The target was deoxyuridine 5'-triphosphate nucleotidohydrolase from an unclassified Halorubrum, possibly just one domain of it: MFDSGATVAAALEAGDADLDDAQRQPNGVDLTADEIFDQSTPGRIGRDGKRVGERDPVPLDDGAYRLDPGTYVVRYGEPVRIPEGRIGFVLPRSTLLRNSCTLDTAVWDAGYEGVGEGRLDVGHAIEIEPGARIAQLVLAEADHDGAYEGSYQGENL

The starting design was a minibinder of 71 residues: SGDDDEENAHDDRIMELLIGWLRKAAAEDDPSQVGLTAQVAAHLMRQSSSPRMPEYRERVLAILAEYAASQ

A model of the two together, with the target as the first chain:
């Protein structure tokens, strides 16, 4: 079952997020865009290791990221700590979808702590200001074997 | 293809959890949980490459149709 927005806000505040009232929603907490990247070199996924390709920050132009159609990585502005017994999903806000964009974010397992990232798919040119609310984090009850110990634990902190 | 199989297996596991939650929310007549669970399931089905997603879609739609008929 999915938690109330107050429960989600507490998880973000436990990760030292400083939330604006506008981010607090009945069923979740809105996440903001902090930084947006192009990827510039190939990544590698092997049986024993992995590498994310190099990436370049998209520069600000008059206080906004001006994005042509394509695929980008967005870093969210909020650190999170996913509680034990919970699983996190990140949904694109309807405004992003209505502008022909979407977000794909990996599921955040119990015990994950970090500043997450998502795949931003831009279907039509858009301007996104840093700090704009683009997504919503929701939490659901889930029974897990152990805490998250993946490669991205503590990322971007 | 081992990495694709692992990612698909993870997505399949999450879809099974979501379907279970959807059934529970529908059985408890909790429309906000039905709506949110359905929204999350639809989002995962859209972003996933798992070949089982058409089966999951049919199962989710069947639950929603039964719930709507009970309203």
């Amino acid at each position: 079952m999915f938690d109330s927005g107050a429960t989600v806000a507490a998880a973000l505040e436990a990760g030292d997020a400083d939330l604006d009232d506008a981010q607090r929603q009945p069923n979740g907490v809105d996440l903001t865009a902090d930084e947006i990247f192009d990827q510039s070199t190939p990544g590698r996924i092997g049986r024993d290791g992995k590498r994310v390709g190099e990436r370049d920050p998209v520069p600000l132009d008059d206080g906004a990221y001006r994005l042509d159609p394509g695929t980008y990585v967005v870093r969210y502005g909020e650190p999170v700590r996913i509680p034990e017994g919970r699983i996190g999903f990140v949904l694109p806000r309807s405004t992003l979808l209505r502008n022909s964009c979407t977000l794909d974010t990996a599921v955040w397992d119990a015990g994950y702590e970090g500043v997450g990232e998502g795949r931003l798919d831009v279907g039509h040119a858009i301007e996104i200001e840093p700090g704009a609310r683009i997504a919503q984090l929701v939490l659901a009850e889930a029974d897990h074997d152990g805490a998250y110990e993946g490669s991205y634990q503590g990322e971007n902190l | 293809s081992g990495d694709d199989d692992e990612e698909n297996a993870h997505d399949d596991r999450i879809m099974e959890l979501l379907i279970g939650w959807l059934r529970k929310a529908a059985a408890e007549d909790d429309p906000s949980q039905v709506g949110l669970t359905a929204q999350v399931a639809a989002h995962l089905m859209r972003q996933s490459s798992s070949p089982r997603m058409p089966e999951y879609r049919e199962r989710v739609l069947a639950i929603l149709a039964e719930y709507a008929a009970s309203q």

The site combined the target's N-terminal M1 and F2 with a largely hydrophobic strand running through I87, F89, L91 and P92, and a more polar stretch around T102 and D104. From the binder's first helix, I14 lay against the target's I87 and F89, while L18 and W21 met its F2. The second helix ran across the site, with binder residues Q33, L36, T37 and V40 around the target's F2, and H43, R46 and Q47 toward the polar stretch.

Every structure and every gain, loss or tie described here was computed, not measured. Each trial started from the best design so far, called the baseline.

## Trial 1: Q33F

Q33F, in the second helix, was predicted to impair binding. The glutamine had rested against the target's M1 and F2 and made a hydrogen bond to the F2 backbone. A phenylalanine side chain cannot make that bond, which may explain the loss, but the variant could not be placed reliably enough to read its contacts.

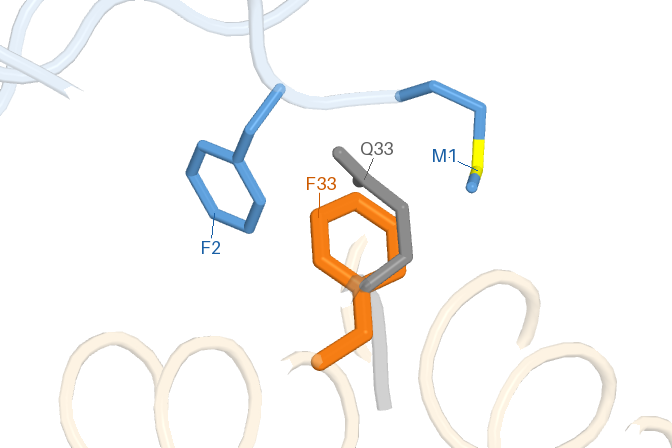
Q33F is shown with the old side chain in gray, the new one in orange, and the target's M1 and F2 in blue. In every panel, a dashed line is a polar contact in that particular model; the text goes by what most predictions agree on, which may be fewer bonds.

## Trial 2: D3A

D3A was predicted to be neutral and was not kept. The aspartate, near the start of the first helix, had only grazed the target's I45, and the alanine made no lasting contact. This negative charge apparently contributed little to the interface.

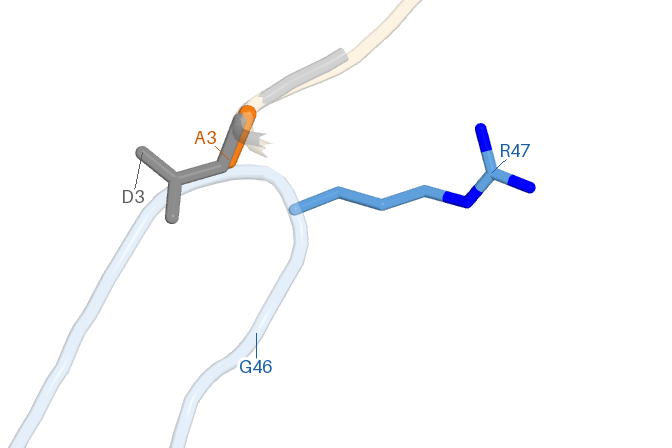
D3A is shown near the target's G46 and R47, with the old binder laid onto the new pose.

## Trial 3: Q39N

With Q39N, the design came out about level in the prediction, so the baseline stood. Asparagine keeps the amide but is a carbon shorter, and this second-helix residue went from resting on the target's L91 to just brushing it. Close contact there seemed dispensable.

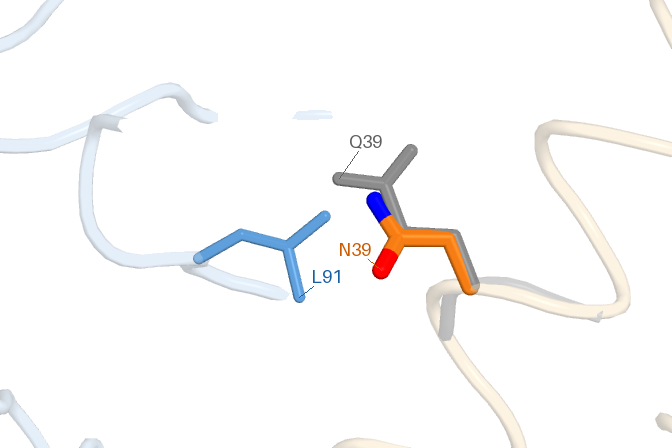
Q39N is shown beside the target's L91.

## Trial 4: Q33S

The modelled interaction got weaker with Q33S. No dependable binding geometry emerged, so the reason is an inference: serine can form hydrogen bonds, but is probably too short to reach the target's F2 backbone while covering M1 and F2 as glutamine had. Polarity alone did not appear to be enough.

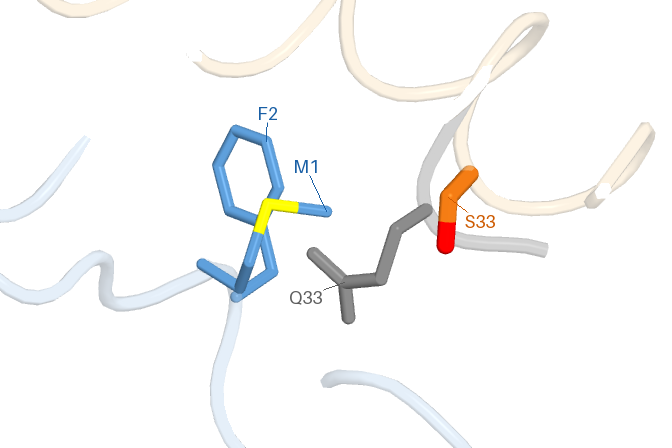
Q33S is shown with the target's M1 and F2.

## Trial 5: D3E and V40L

The pair D3E and V40L came out behind in the prediction, and its position on the target was uncertain. The binder's D3 had been peripheral, whereas V40 had sat in the middle of the interface against the target's F2, F89 and L91. Leucine is also hydrophobic, but its longer side chain may have crowded that space. V40L is the likelier cause, although neither change was tried alone.

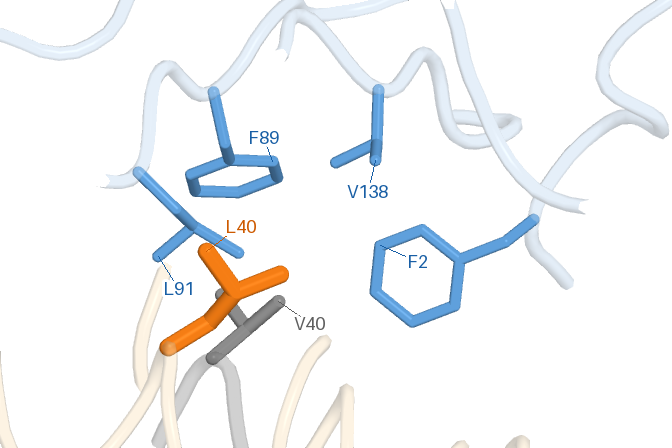
V40L is shown among the target's F2, F89, L91 and V138.

## Trial 6: L36W

L36W was predicted to be strongly deleterious. The leucine had fitted against the target's F2 and N27, a helical turn from the binder's V40. With tryptophan there was no convincing placement of the binder, perhaps because the large, rigid indole did not fit where the second helix lay against the target.

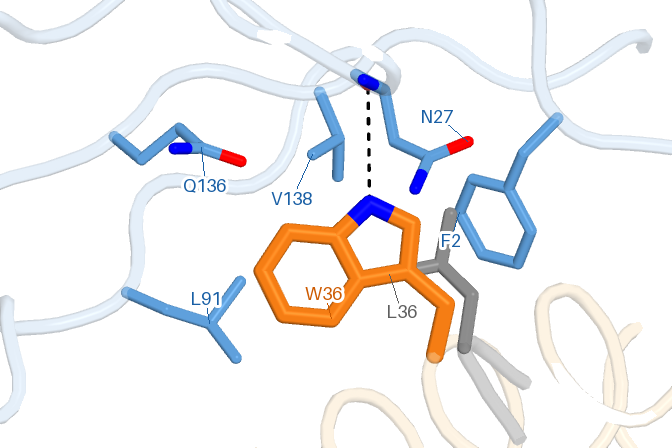
L36W is shown with the target's F2, N27, L91, Q136 and V138.

## Trial 7: Q33W and H43N

Combining Q33W with H43N gave what was expected to be a weaker binder. Both original residues had hydrogen-bonded to the target's backbone, Q33 at F2 and H43 at L103, and the histidine had also leaned on the target's L91 and P92. Tryptophan lacks glutamine's amide and asparagine has less reach than histidine, so either could have contributed. The bound arrangement was too uncertain to say more.

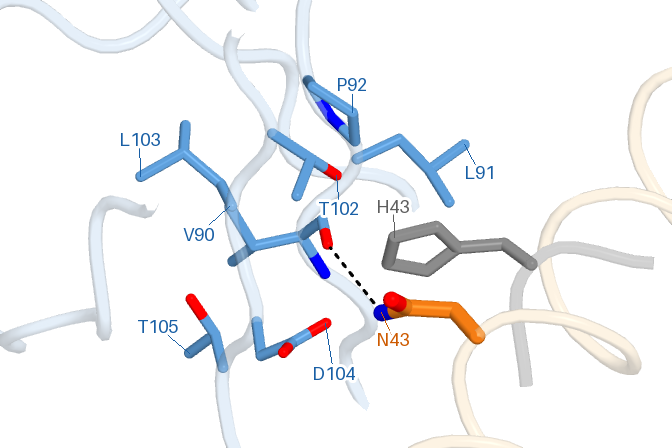
H43N is shown near the target's V90 to P92 and T102 to T105.

## Trial 8: Q47A

Q47A fell behind the baseline in the prediction. The glutamine, late in the second helix, had lain against the target's D104. Trimming it to a methyl group presumably removed a useful contact with this polar stretch, though there was no trustworthy model of the new complex to confirm it.

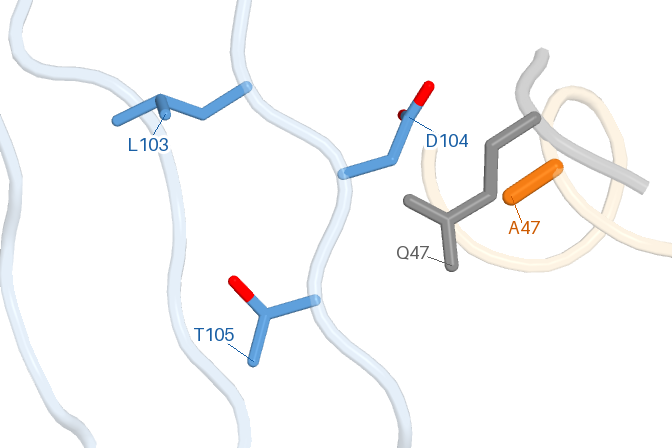
Q47A is shown beside the target's L103, D104 and T105.

## Trial 9: R13I and R46K

Together, R13I and R46K left the modelled interaction about as strong as before, and neither was carried forward. The binder's R13 had skimmed the target's D143, and R46 had hydrogen-bonded to the target's T102. Neither replacement held a steady contact, while the binder's W21 picked one up with the target's I87. Either the arginines mattered little or that gain offset their loss.

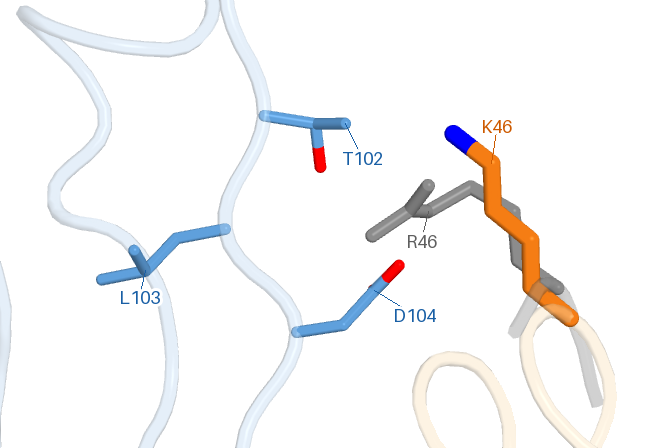
R46K is shown with the target's T102, L103 and D104.

## Trial 10: H43Q

H43Q made no clear difference to predicted binding, so histidine stayed. The glutamine gave up the ring's contacts with the target's L91 and P92, and hydrogen-bonded to the target's backbone at V90 instead of L103. This suggests that the position could accept another polar side chain able to find a backbone partner.

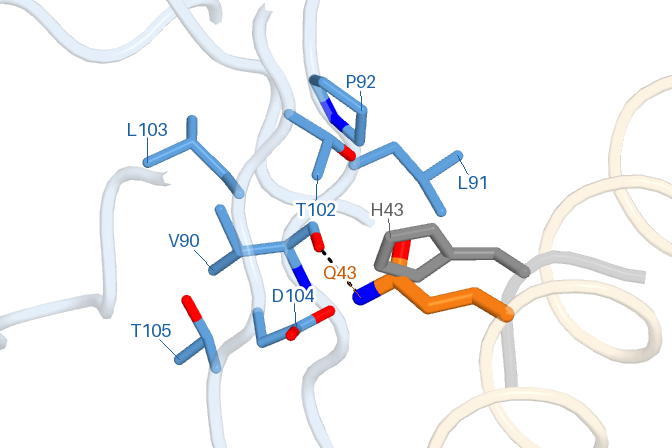
H43Q is shown with target residues including V90, L91, P92 and L103.

## Trial 11: L36Y

The design carrying L36Y was expected to be a much weaker binder. As with tryptophan, no well-defined complex emerged once the leucine against the target's F2 and N27 was replaced. Tyrosine's hydroxyl might seem a good partner for an asparagine, but the ring was probably too bulky for the space.

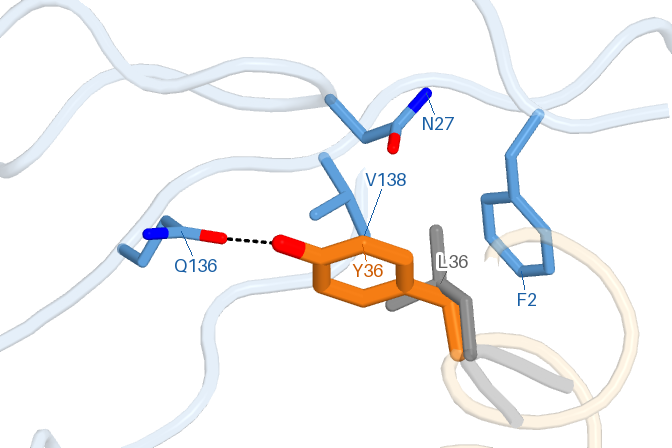
L36Y is shown with the target's F2, N27, Q136 and V138.

## Trial 12: L36F and Q47K

L36F with Q47K came out far behind in the prediction. Lysine could in principle pair with the target's D104, but the binder's placement was too doubtful to show any such salt bridge. The result fitted the pattern of aromatic rings faring badly beside the target's F2 and N27, although the lysine may have shared the blame.

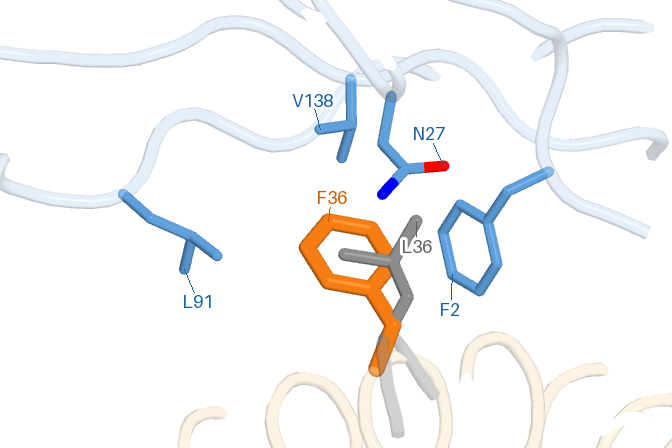
L36F is shown among the target's F2, N27, L91 and V138.

## Trial 13: E28L

E28L was predicted to improve binding and became the new baseline. Both side chains, late in the first helix, made only glancing contact with the target's M1. Elsewhere, the binder's L18 gained contact with the target's F89, its W21 lost contact with the target's F2, and its H43 lost the hydrogen bond to the target's L103 backbone.

These mixed shifts do not clearly explain the gain. An uncharged side chain may have been a better neighbour for methionine, or leucine may have subtly altered how the helix sat.

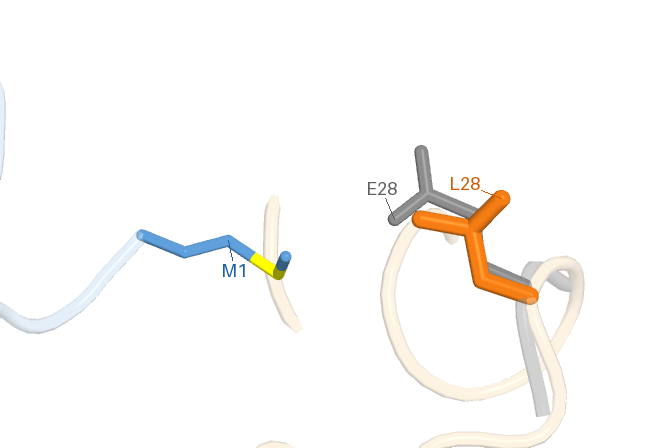
E28L is shown near the target's M1.

## Trial 14: L18T

Made on the baseline that now carried L28, L18T was predicted to be deleterious. The leucine had bridged the target's F2 and F89, while the shorter, more polar threonine kept no regular contact with the target.

The rest of the first helix shifted its contacts too. W21 gained the target's F2, I87 and F89, but I14 lost the target's I87, and H10 lost both its contact with the target's V107 and its hydrogen bond to D109. The leucine seems to have helped seat the whole helix.

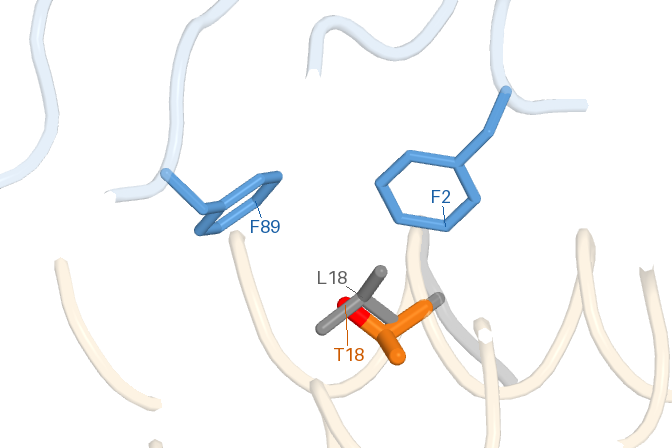
L18T is shown with the target's F2 and F89.

## Trial 15: Q47H

Q47H made the modelled interaction much weaker. In this baseline, the glutamine lay against the target's D104 and hydrogen-bonded to the backbone of T105. Histidine only brushed those residues, and the binder's V40 also lost contact with the target's L91. A rigid ring probably could not place its polar atoms where the flexible glutamine had put its amide, and the disturbance appeared to spread along the second helix.

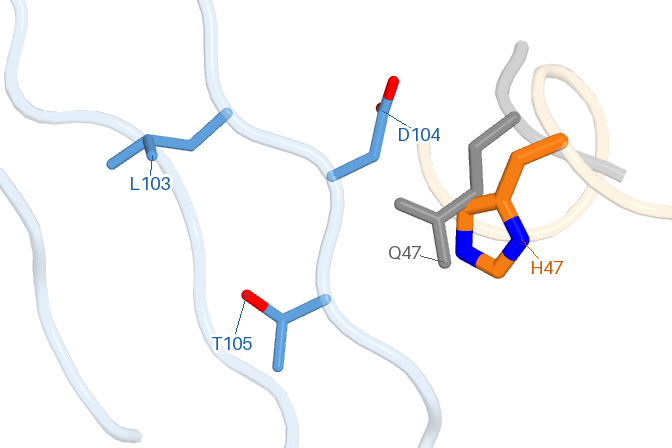
Q47H is shown beside the target's L103, D104 and T105.

## Trial 16: Q33Y and Q47M

The combination of Q33Y and Q47M was predicted to impair binding severely. It removed the amides that had bonded to the target's backbone at F2 and T105, at opposite ends of the site, and left no credible bound geometry. Methionine is about as long as glutamine but cannot stand in for its hydrogen bonding, and tyrosine has a very different shape. Their separate costs could not be told apart.

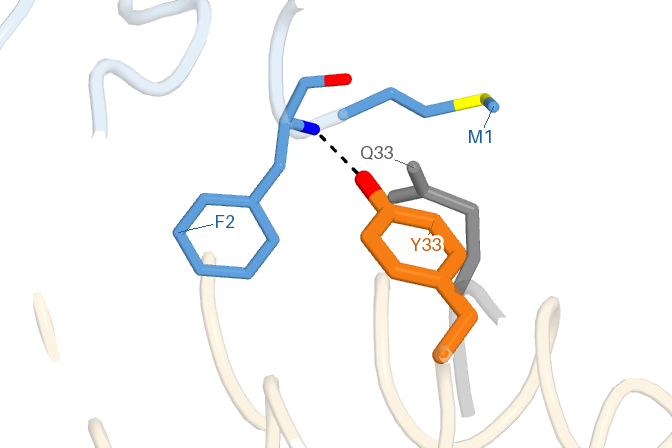
Q33Y is shown with the target's M1 and F2.

## Trial 17: W21I

W21I came out far ahead in the prediction and joined E28L in the baseline. The tryptophan had been lying against the target's M1 and E141, whereas isoleucine nestled against M1 and F2. Along the same helix, the binder's K24 gained contact with the target's M1, and I14 reached the target's V107.

The compact, branched side chain probably fitted the target's hydrophobic N-terminus better and let the first helix settle against the surface. A large hydrophobic residue can make contacts and still be a poor match in shape.

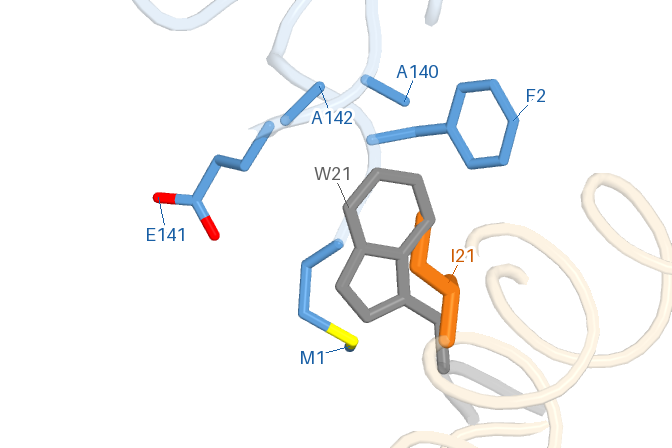
W21I is shown with the target's M1, F2, A140, E141 and A142.

## Trial 18: I21F

With I21F, the design was expected to be a weaker binder, and isoleucine was retained. Phenylalanine kept contact with the target's M1 but traded F2 for A140 and E141, much like the tryptophan it followed. This supported the idea that, in this background, an aliphatic side chain against the target's F2 was worth more than a ring lying toward its E141.

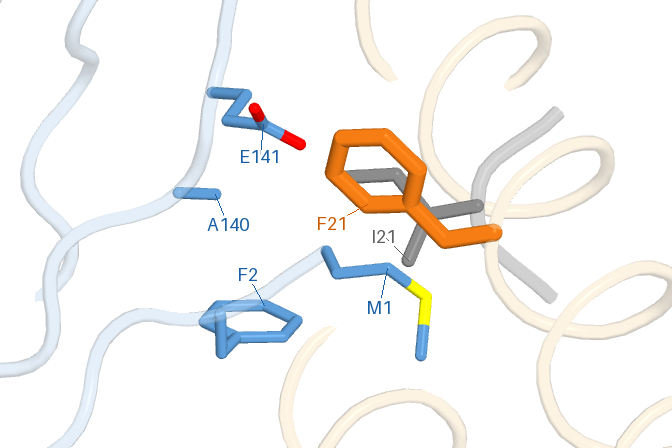
I21F is shown with the target's M1, F2, A140 and E141.

## Trial 19: L44F and S50N

L44F and S50N were together predicted to be beneficial, and both were kept. In the second helix, L44 had scarcely reached the target's V107, while the larger phenylalanine rested against it. The binder's I14 meanwhile lost its own contact with that valine. Position 50, in a binder loop, had no persistent target contact as either serine or asparagine. Better hydrophobic coverage by F44 is a plausible explanation, but the changes were never separated.

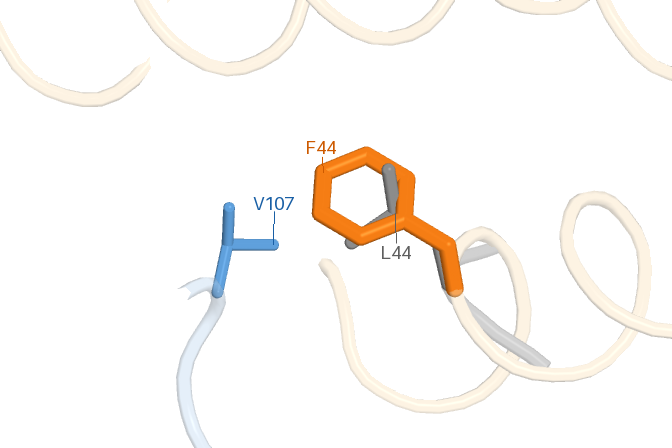
L44F is shown beside the target's V107.

## The resulting design

The best design carried W21I, E28L, L44F and S50N. It came out far ahead of the start in the prediction, with a confidently modelled interface.

Its sequence was: SGDDDEENAHDDRIMELLIGILRKAAALDDPSQVGLTAQVAAHFMRQSSNPRMPEYRERVLAILAEYAASQ

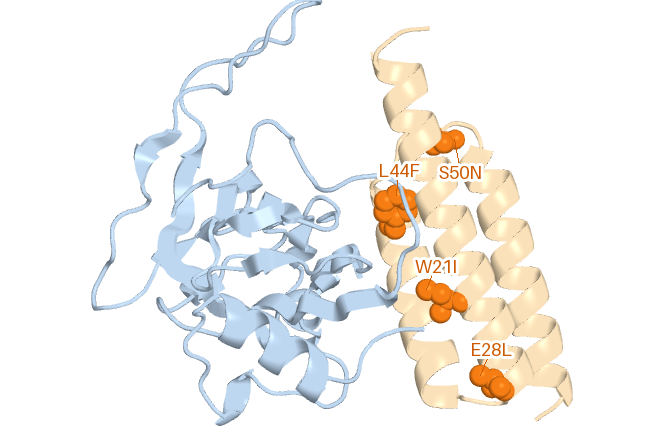
The whole final complex is shown with the target in pale blue, the binder in pale orange, and the side chains that differ from the start as orange spheres.

## What this target wants from a binder

The predictions favored a closely fitted hydrophobic centre over the target's M1, F2, I87, F89 and L91, supplied by the binder's aliphatic I14, L18, I21, L36 and V40. Isoleucine did better than either aromatic residue at position 21, and leucine did better than threonine at 18. Aromatic rings at 36 were the clearest thing to avoid, and enlarging V40 was suspect, though tested only in a pair. At the margins, the predictions favored leucine over glutamate at 28 and, with the caveat that it arrived alongside N50, phenylalanine at 44 against the target's V107.

Around that centre, they favored polar side chains that reached the target's backbone. The binder's Q33 and Q47 bonded to it at F2 and T105, and every variant that replaced either glutamine came out behind. The binder's H43, bonded again to the target's L103 backbone in the final model, could give way to glutamine at no clear cost, and positions 3, 13, 39 and 46 also tolerated changes. The final model paired the binder's H10 with the target's D109 and its R46 with the target's D104, though neither pairing was tested on its own. Overall, the predictions favored keeping both glutamines and filling the space around the target's F2 with branched aliphatic side chains, while avoiding bulky rings there.